# Tuning a minibinder against RWD domain-containing protein 2A

The target is the RWD domain of human RWD domain-containing protein 2A.

Target sequence: LEMEMLFSMFPNQGEVKLEDVNALTNIKRYLEGTREALPPKIEFVITLQIEEPKVKIDLQVTMPHSYPYVALQLFGRSSELDRHQQLLLNKGLTSYIGTFDPGELCVCAAIQWLQDNSASY

Starting binder sequence: HPSRAELFVRRVRQAESVDEIVALSNLFNVVSLIEYQEARGRAAAEGGLDEVDRRTRRQFRRFQRAVRRARRRVERAAS

All structures and binding effects described here are computed predictions, not laboratory measurements.

## Around target I27, Y30 and L31

Problem: Binder R11 hydrogen bonds to target Y30 and the E36 backbone, and binder Q14 has no steady contact. Binder L27 rests against target I27, P39 and I42, and binder F60 against target M3 and F7. What do R11K, Q14R, L27A and F60R do together?

Solution: Predicted binding is essentially unchanged, so the starting sequence remains the working design. The lysine bonds only to the backbone of target Y30, the alanine trades leucine's partners for target L38, and binder R60 forms a salt bridge with target E4. Gains and losses may cancel.

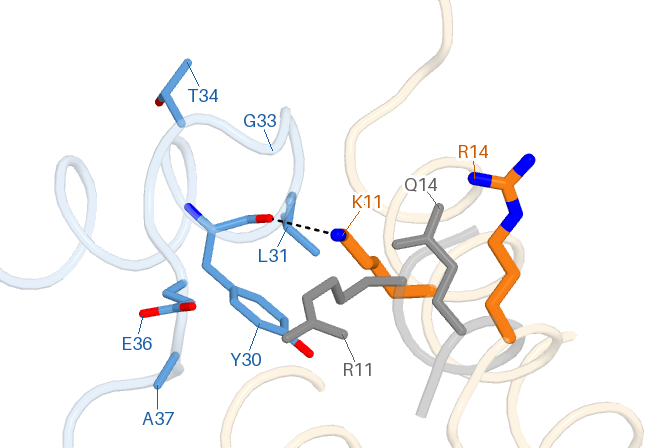
R11K and Q14R, with old side chains in gray, new ones in orange and target residues, including Y30, L31 and E36, in blue. Each close-up shows one of several predicted models, with close polar atoms joined by dashes; the description keeps to bonds found in a majority of the models.

Problem: Binder V22 touches target S66, and binder A23 touches target P39 and H65. What if V22Y and A23S join R11F and L27N, which replace the hydrogen-bonding arginine and the leucine beside target I42?

Solution: This variant is predicted to bind worse and is dropped. The phenylalanine still meets target Y30 and L31 but loses the hydrogen bonds, while the asparagine puts a polar amide among target I27, L38 and I42. Either could outweigh the tyrosine's new contact with target Y69.

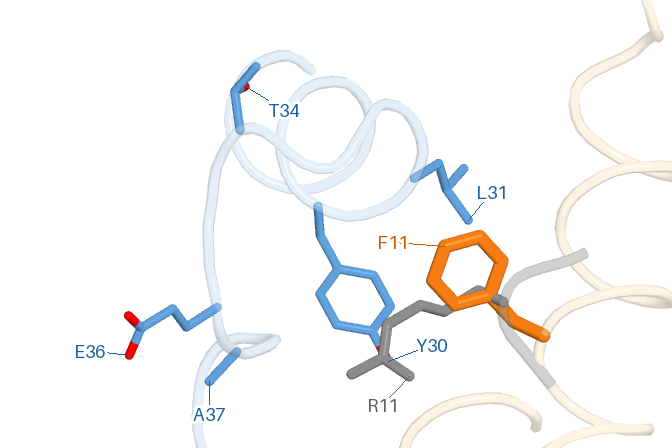
R11F beside target Y30, L31 and E36.

Problem: Binder L27, on helix 2, sits in the hydrophobic patch of target I27, P39 and I42. How does L27I fare alone?

Solution: Predicted binding is improved, and L27I enters the working design. The isoleucine keeps target I27 and I42 and meets P40 instead of P39. Nearby, binder R11 shifts its hydrogen bonding to the backbone of target T34 and R35. Branching closer to the main chain may fit this patch better.

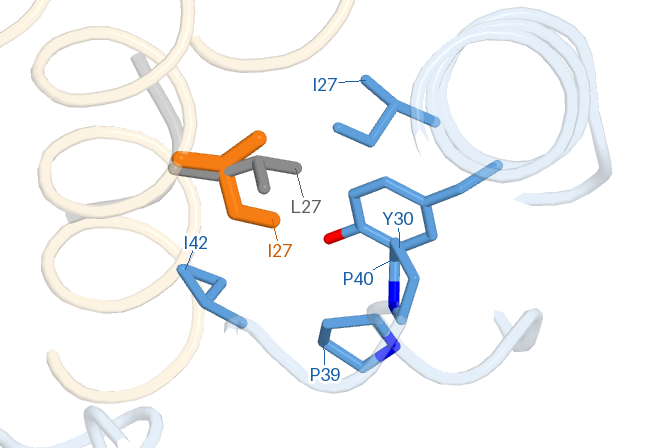
L27I among target I27, P39, P40 and I42.

## Across the binding face, from target F7 to Y69

Problem: Binder I34 lies on target strand residues V16 and L18, while binder F60, on helix 3, now touches target L1 and M3. What follows from I34V with F60R?

Solution: The pair is predicted to be neutral and is not kept. The shorter valine loses target L18, and the arginine pairs with target E4 while leaning on F7. The salt bridge may offset the lost hydrophobic contact.

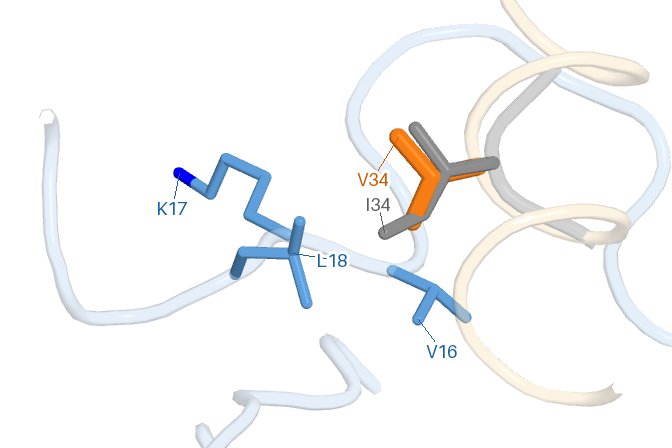
I34V next to target V16, K17 and L18.

Problem: Binder R11 lies along target Y30, L31 and R35, bonding to the loop backbone, and binder V22 meets target S66. How does the complex respond to R11K and V22L?

Solution: The substitutions are predicted to destabilize it, so the working design stands. The leucine adds target Y69, but the lysine makes no hydrogen bonds to the loop, and binder E16 loses its salt bridge with target R35. Those polar losses plausibly dominate.

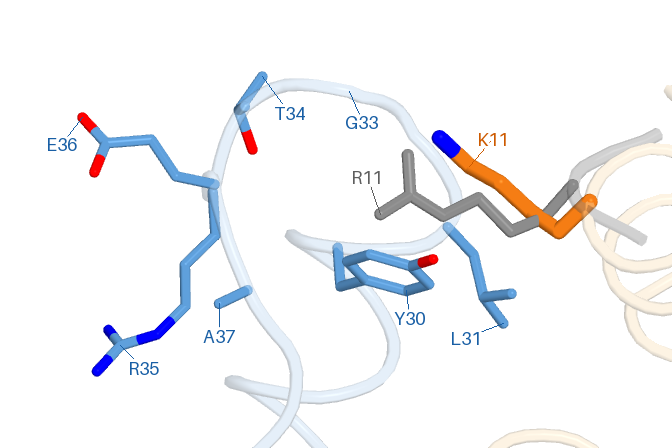
R11K with target Y30, L31, T34 and R35.

Problem: Binder F8 touches target L31, binder R11 holds the adjoining loop, binder A23 meets target P39 and H65, and binder N29 meets target M3. What is the effect of F8K, R11Y, A23L and N29F?

Solution: Predicted binding is reduced, and the variant is set aside. Binder F29 spreads over target M3, L6 and F7, and binder L23 reaches target P40. However, the tyrosine bonds to the backbone of target Y30 instead of the loop, and the lysine brings charge beside hydrophobic target L31. These helix 1 changes may cost more than the others gain.

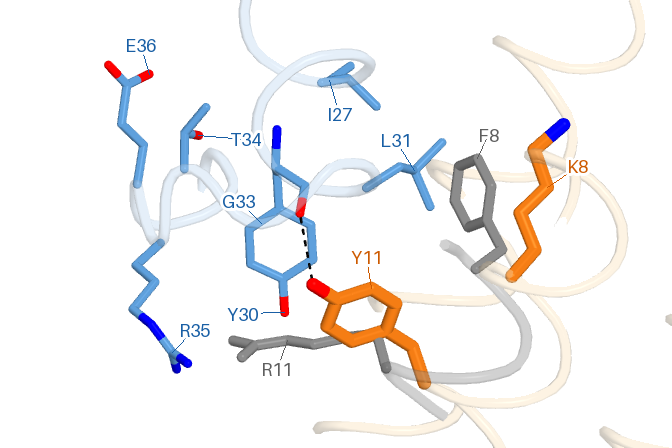
R11Y and F8K near target I27, Y30, L31 and R35.

Problem: On binder helix 2, L24 contacts target Y30, and Y36 contacts target F7 and P11. Binder G41 and A45 have no steady partners. What comes of L24I, Y36F, G41A and A45G?

Solution: The set is predicted to be tolerated, though it is not adopted. Binder I24 and F36 keep their predecessors' partners, and the other two still have none. The tyrosine hydroxyl therefore seems dispensable.

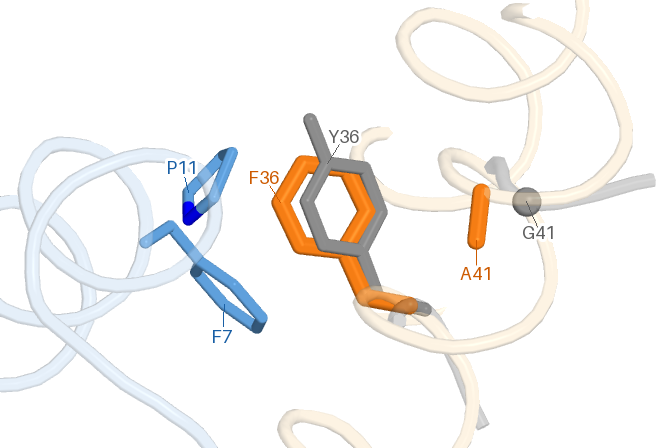
Y36F and G41A, shown with target F7 and P11.

## The target helix around K28 and the loop beyond it

Problem: Binder R4 has no steady contact, and binder R11 grips the target loop at T34 and R35. Binder I27 touches target I27, P40 and I42, and binder Y36 touches target F7 and P11. What happens with R4F, R11K, I27T and Y36R?

Solution: Predicted binding stays about level, and nothing is carried forward. The phenylalanine finds target K28 and L31, and the lysine bonds to the target backbone at Y30, G33 and T34. The threonine loses target P40, and the new arginine loses target P11. An aromatic gain could be masking losses elsewhere.

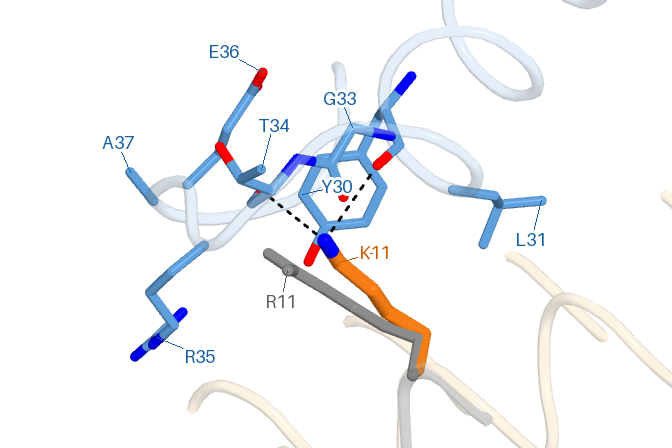
R11K alongside target Y30, G33 and T34.

Problem: Suppose R4F and I27T, at the unengaged arginine and the isoleucine beside target I42, come with I34V and F60R instead. Binder I34 currently meets target V16 and L18, and binder F60 meets target L1 and M3. How does this mix do?

Solution: It is predicted to be beneficial, and all four substitutions join the working design. Binder F4 lies across target L24, K28 and L31, and binder T27 meets target I27 and P39. The valine only grazes the target strand, while binder R60 rests on target M3 and F7. Covering more hydrophobic helix surface is a plausible reason, but no substitution here is tested alone.

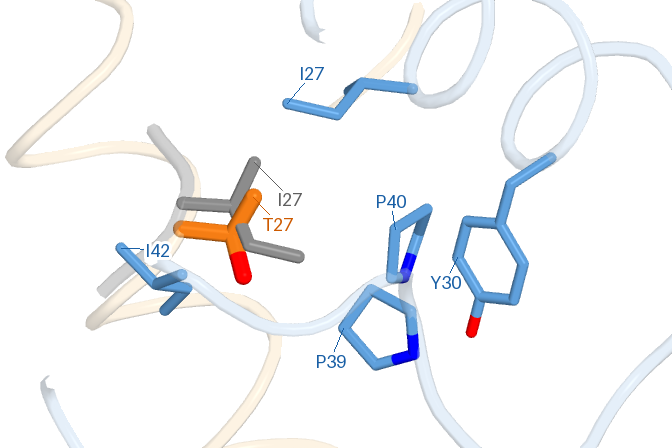
I27T with target I27, P39, P40 and I42.

Problem: Binder loop residue E16 now has no steady partner, and binder S32 just brushes target F7. Do E16Y and S32V make a difference?

Solution: They are predicted to be neutral and are left out. The tyrosine lies against target R35 and hydrogen bonds to it, and the valine makes fuller contact with target F7. The contacts do not explain why no benefit follows.

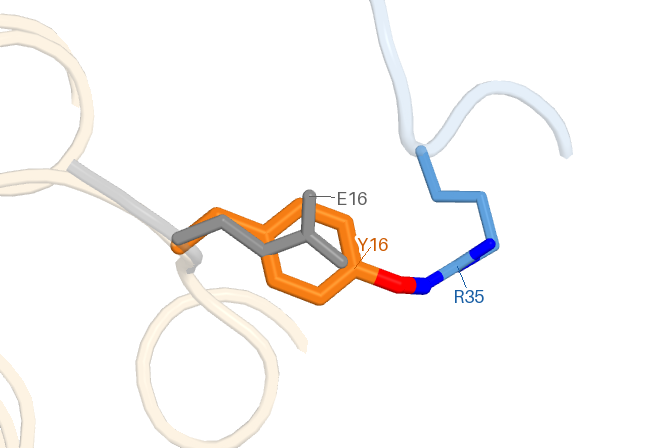
E16Y beside target R35.

Problem: Binder F4 covers target L24, K28 and L31, while binder E16 is free. Binder V34 skims target V16 and L18, and binder R60 touches target M3 and F7. Where do F4L, E16R, V34I and R60M lead?

Solution: The combination is predicted to be deleterious and is discarded. The leucine retains only target K28, the methionine retains only target F7, and the arginine finds no partner. Although the isoleucine engages target V16, K17 and L18, that may not repay the loss of the broad aromatic ring.

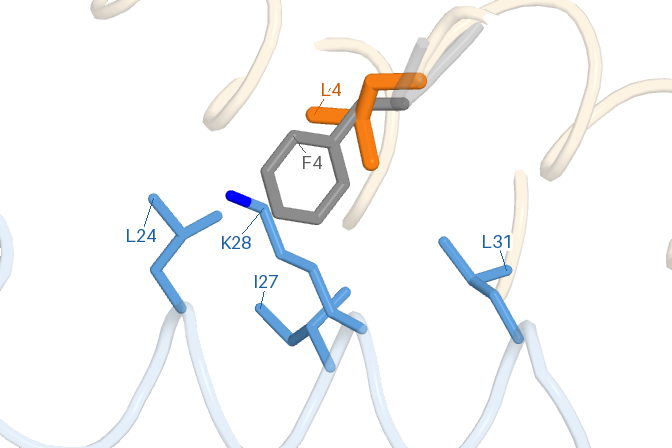
F4L against target L24, I27, K28 and L31.

## The pocket at target F44 and the loop from M63 to Y69

Problem: Binder V30 points from helix 2 into target I42, F44 and M63. What does V30M do?

Solution: Methionine is predicted to be tolerated without a gain, so valine stays. The longer side chain touches the same target residues, probably because it is flexible enough to adapt to the available space.

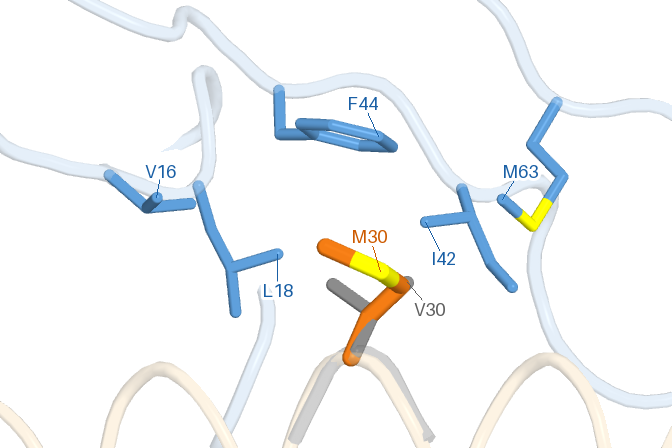
V30M among target I42, F44 and M63.

Problem: Binder V22 contacts only target S66, and binder E75, on helix 3, has no steady target contact. What about V22L with E75A?

Solution: This variant is predicted to bind better and becomes the working design. The leucine keeps target S66 and extends to the ring of Y69, while the alanine remains out of contact. The added hydrophobic contact is the likelier cause, although a contribution from E75A cannot be excluded.

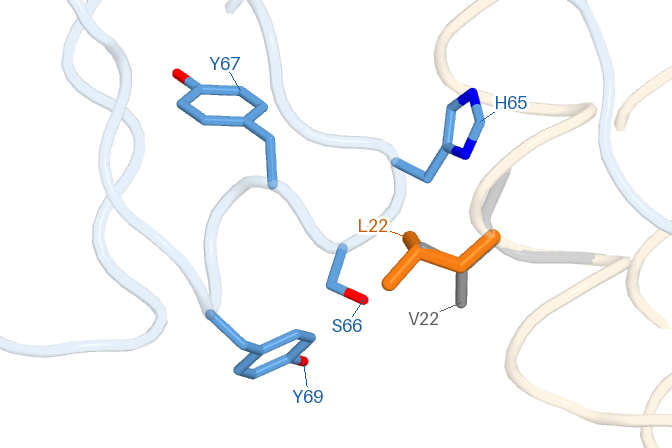
V22L near target S66, Y67 and Y69.

Problem: Binder V30 still sits against target I42, F44 and M63. How does that pocket respond to V30Y?

Solution: Predicted binding is sharply reduced, and valine is retained. The tyrosine keeps target F44 and M63 but loses I42 and reaches M3 and L6. Binder F4 and R11 also lose contacts. Since flexible methionine is tolerated, the rigid ring and its polar tip probably fit poorly and shift the binder.

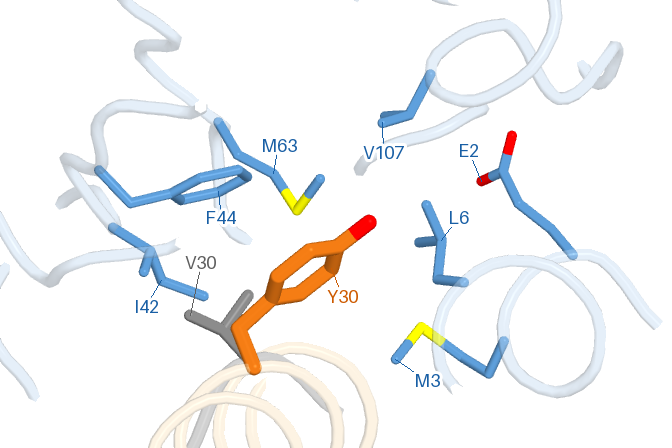
V30Y with target M3, L6, I42, F44 and M63.

## The flanks of the interface

Problem: In the working design, binder R11 touches target Y30 and L31 and hydrogen bonds to Y30 and the E36 backbone. What does R11K do by itself?

Solution: The substitution is predicted to be damaging, so arginine stays. The lysine bonds instead to the target backbone at Y30, G33 and T34, and binder T27 loses target P39. Charge alone seems insufficient, and arginine's longer reach and forked tip may matter. This could explain why V22L fares worse alongside R11K, while other substitutions may compensate in the neutral lysine variants.

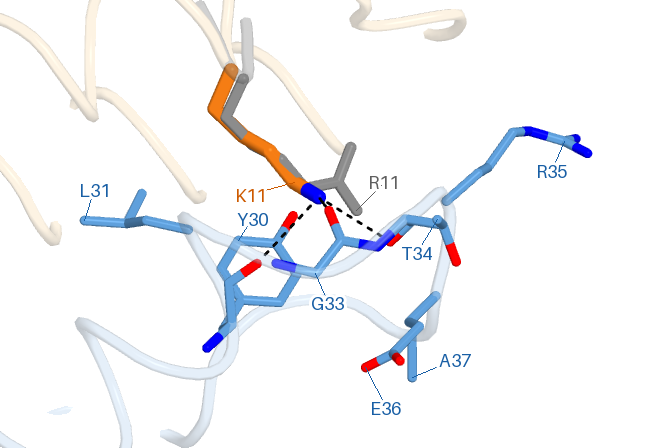
R11K facing target Y30, G33, T34 and E36.

Problem: Binder Y36 leans on target F7, whereas binder A45, R55 and V67 make no steady target contact. What results from Y36H, A45S, R55E and V67S?

Solution: Together they are predicted to destabilize the complex, and none is kept. The histidine still meets target F7, and the others remain unengaged, so their contacts offer no clear explanation. A more polar ring or less favorable packing within the binder might be responsible.

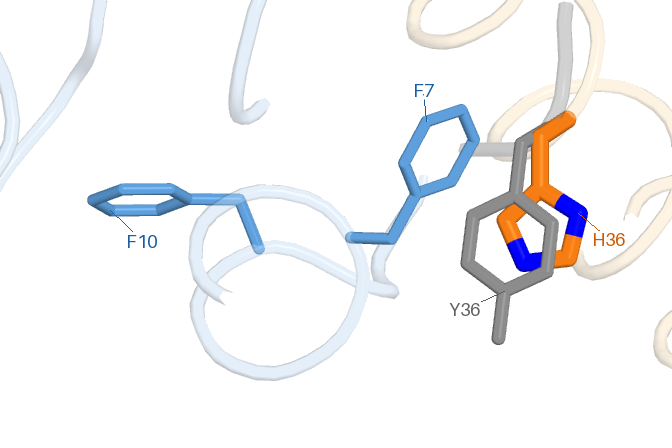
Y36H next to target F7 and F10.

Problem: Binder L22 contacts target S66 and Y69, and binder V34 scarcely reaches target V16 and L18. How do L22I and V34I compare?

Solution: Predicted binding is about the same, and the working design is left as it is. Binder I22 preserves both loop contacts, and binder I34 sits more fully on the strand. Each site appears to accept similar aliphatic side chains.

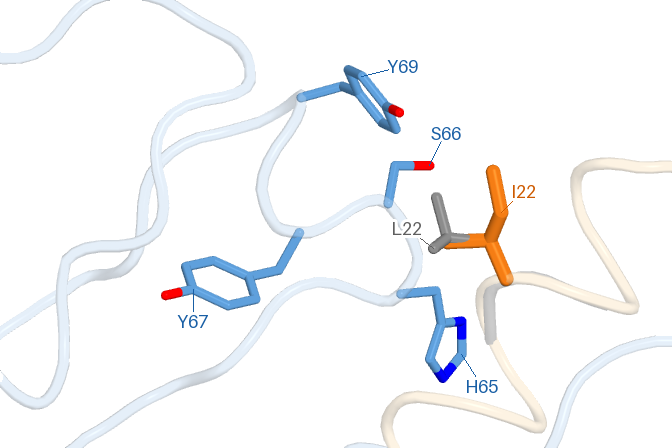
L22I beside target S66, Y67 and Y69.

Problem: Binder R60 lies against target M3 and F7. What happens when R60M removes its charge?

Solution: The substitution is predicted to be neutral, and arginine remains. The methionine keeps target F7 and gives up M3, suggesting that a positive charge is not essential here. With V34I also tolerated alongside L22I, suspicion for the earlier F4L, E16R, V34I and R60M result falls mainly on F4L or E16R.

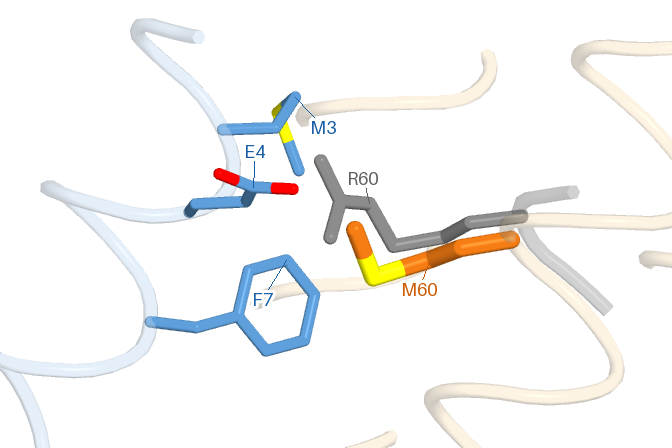
R60M with target M3, E4 and F7.

## The whole interface

The best design overall carries R4F, V22L, L27T (by way of isoleucine), I34V, F60R and E75A. It is predicted to bind far better than the starting design, and its interface is modelled with confidence.

Final binder sequence: HPSFAELFVRRVRQAESVDEILALSNTFNVVSLVEYQEARGRAAAEGGLDEVDRRTRRQRRRFQRAVRRARRRVARAAS

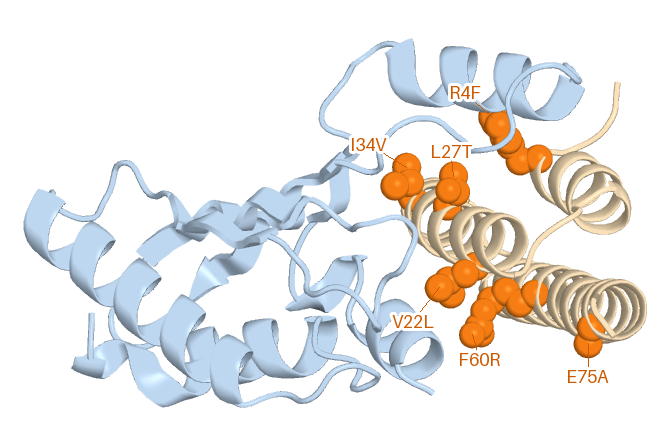
The final complex, with the target in pale blue, the binder in pale orange and side chains that differ from the start as orange spheres.

On binder helix 1, the predictions favor arginine at position 11, bonding to target Y30 and the neighboring loop. They also appear to favor phenylalanine at position 4, spanning target L24, I27, K28 and L31, though that evidence comes from combined substitutions.

On binder helix 2, they favor leucine or isoleucine at position 22 to reach target Y69, and a beta-branched residue, isoleucine or threonine, at position 27. Position 30 suits a compact or flexible hydrophobic side chain, and position 36 accepts tyrosine or phenylalanine against target F7. Binder N26, bonded to the backbone of target H65 and Y67, and binder L33, nestled among target L6, F7, F10 and V16, look central but are never varied. Binder positions 34 and 60 are more forgiving.

The predictions argue most strongly against tyrosine at binder position 30, and also against replacing binder R11, even with lysine. Extra contacts alone are a poor guide, since several variants add them without improving predicted binding.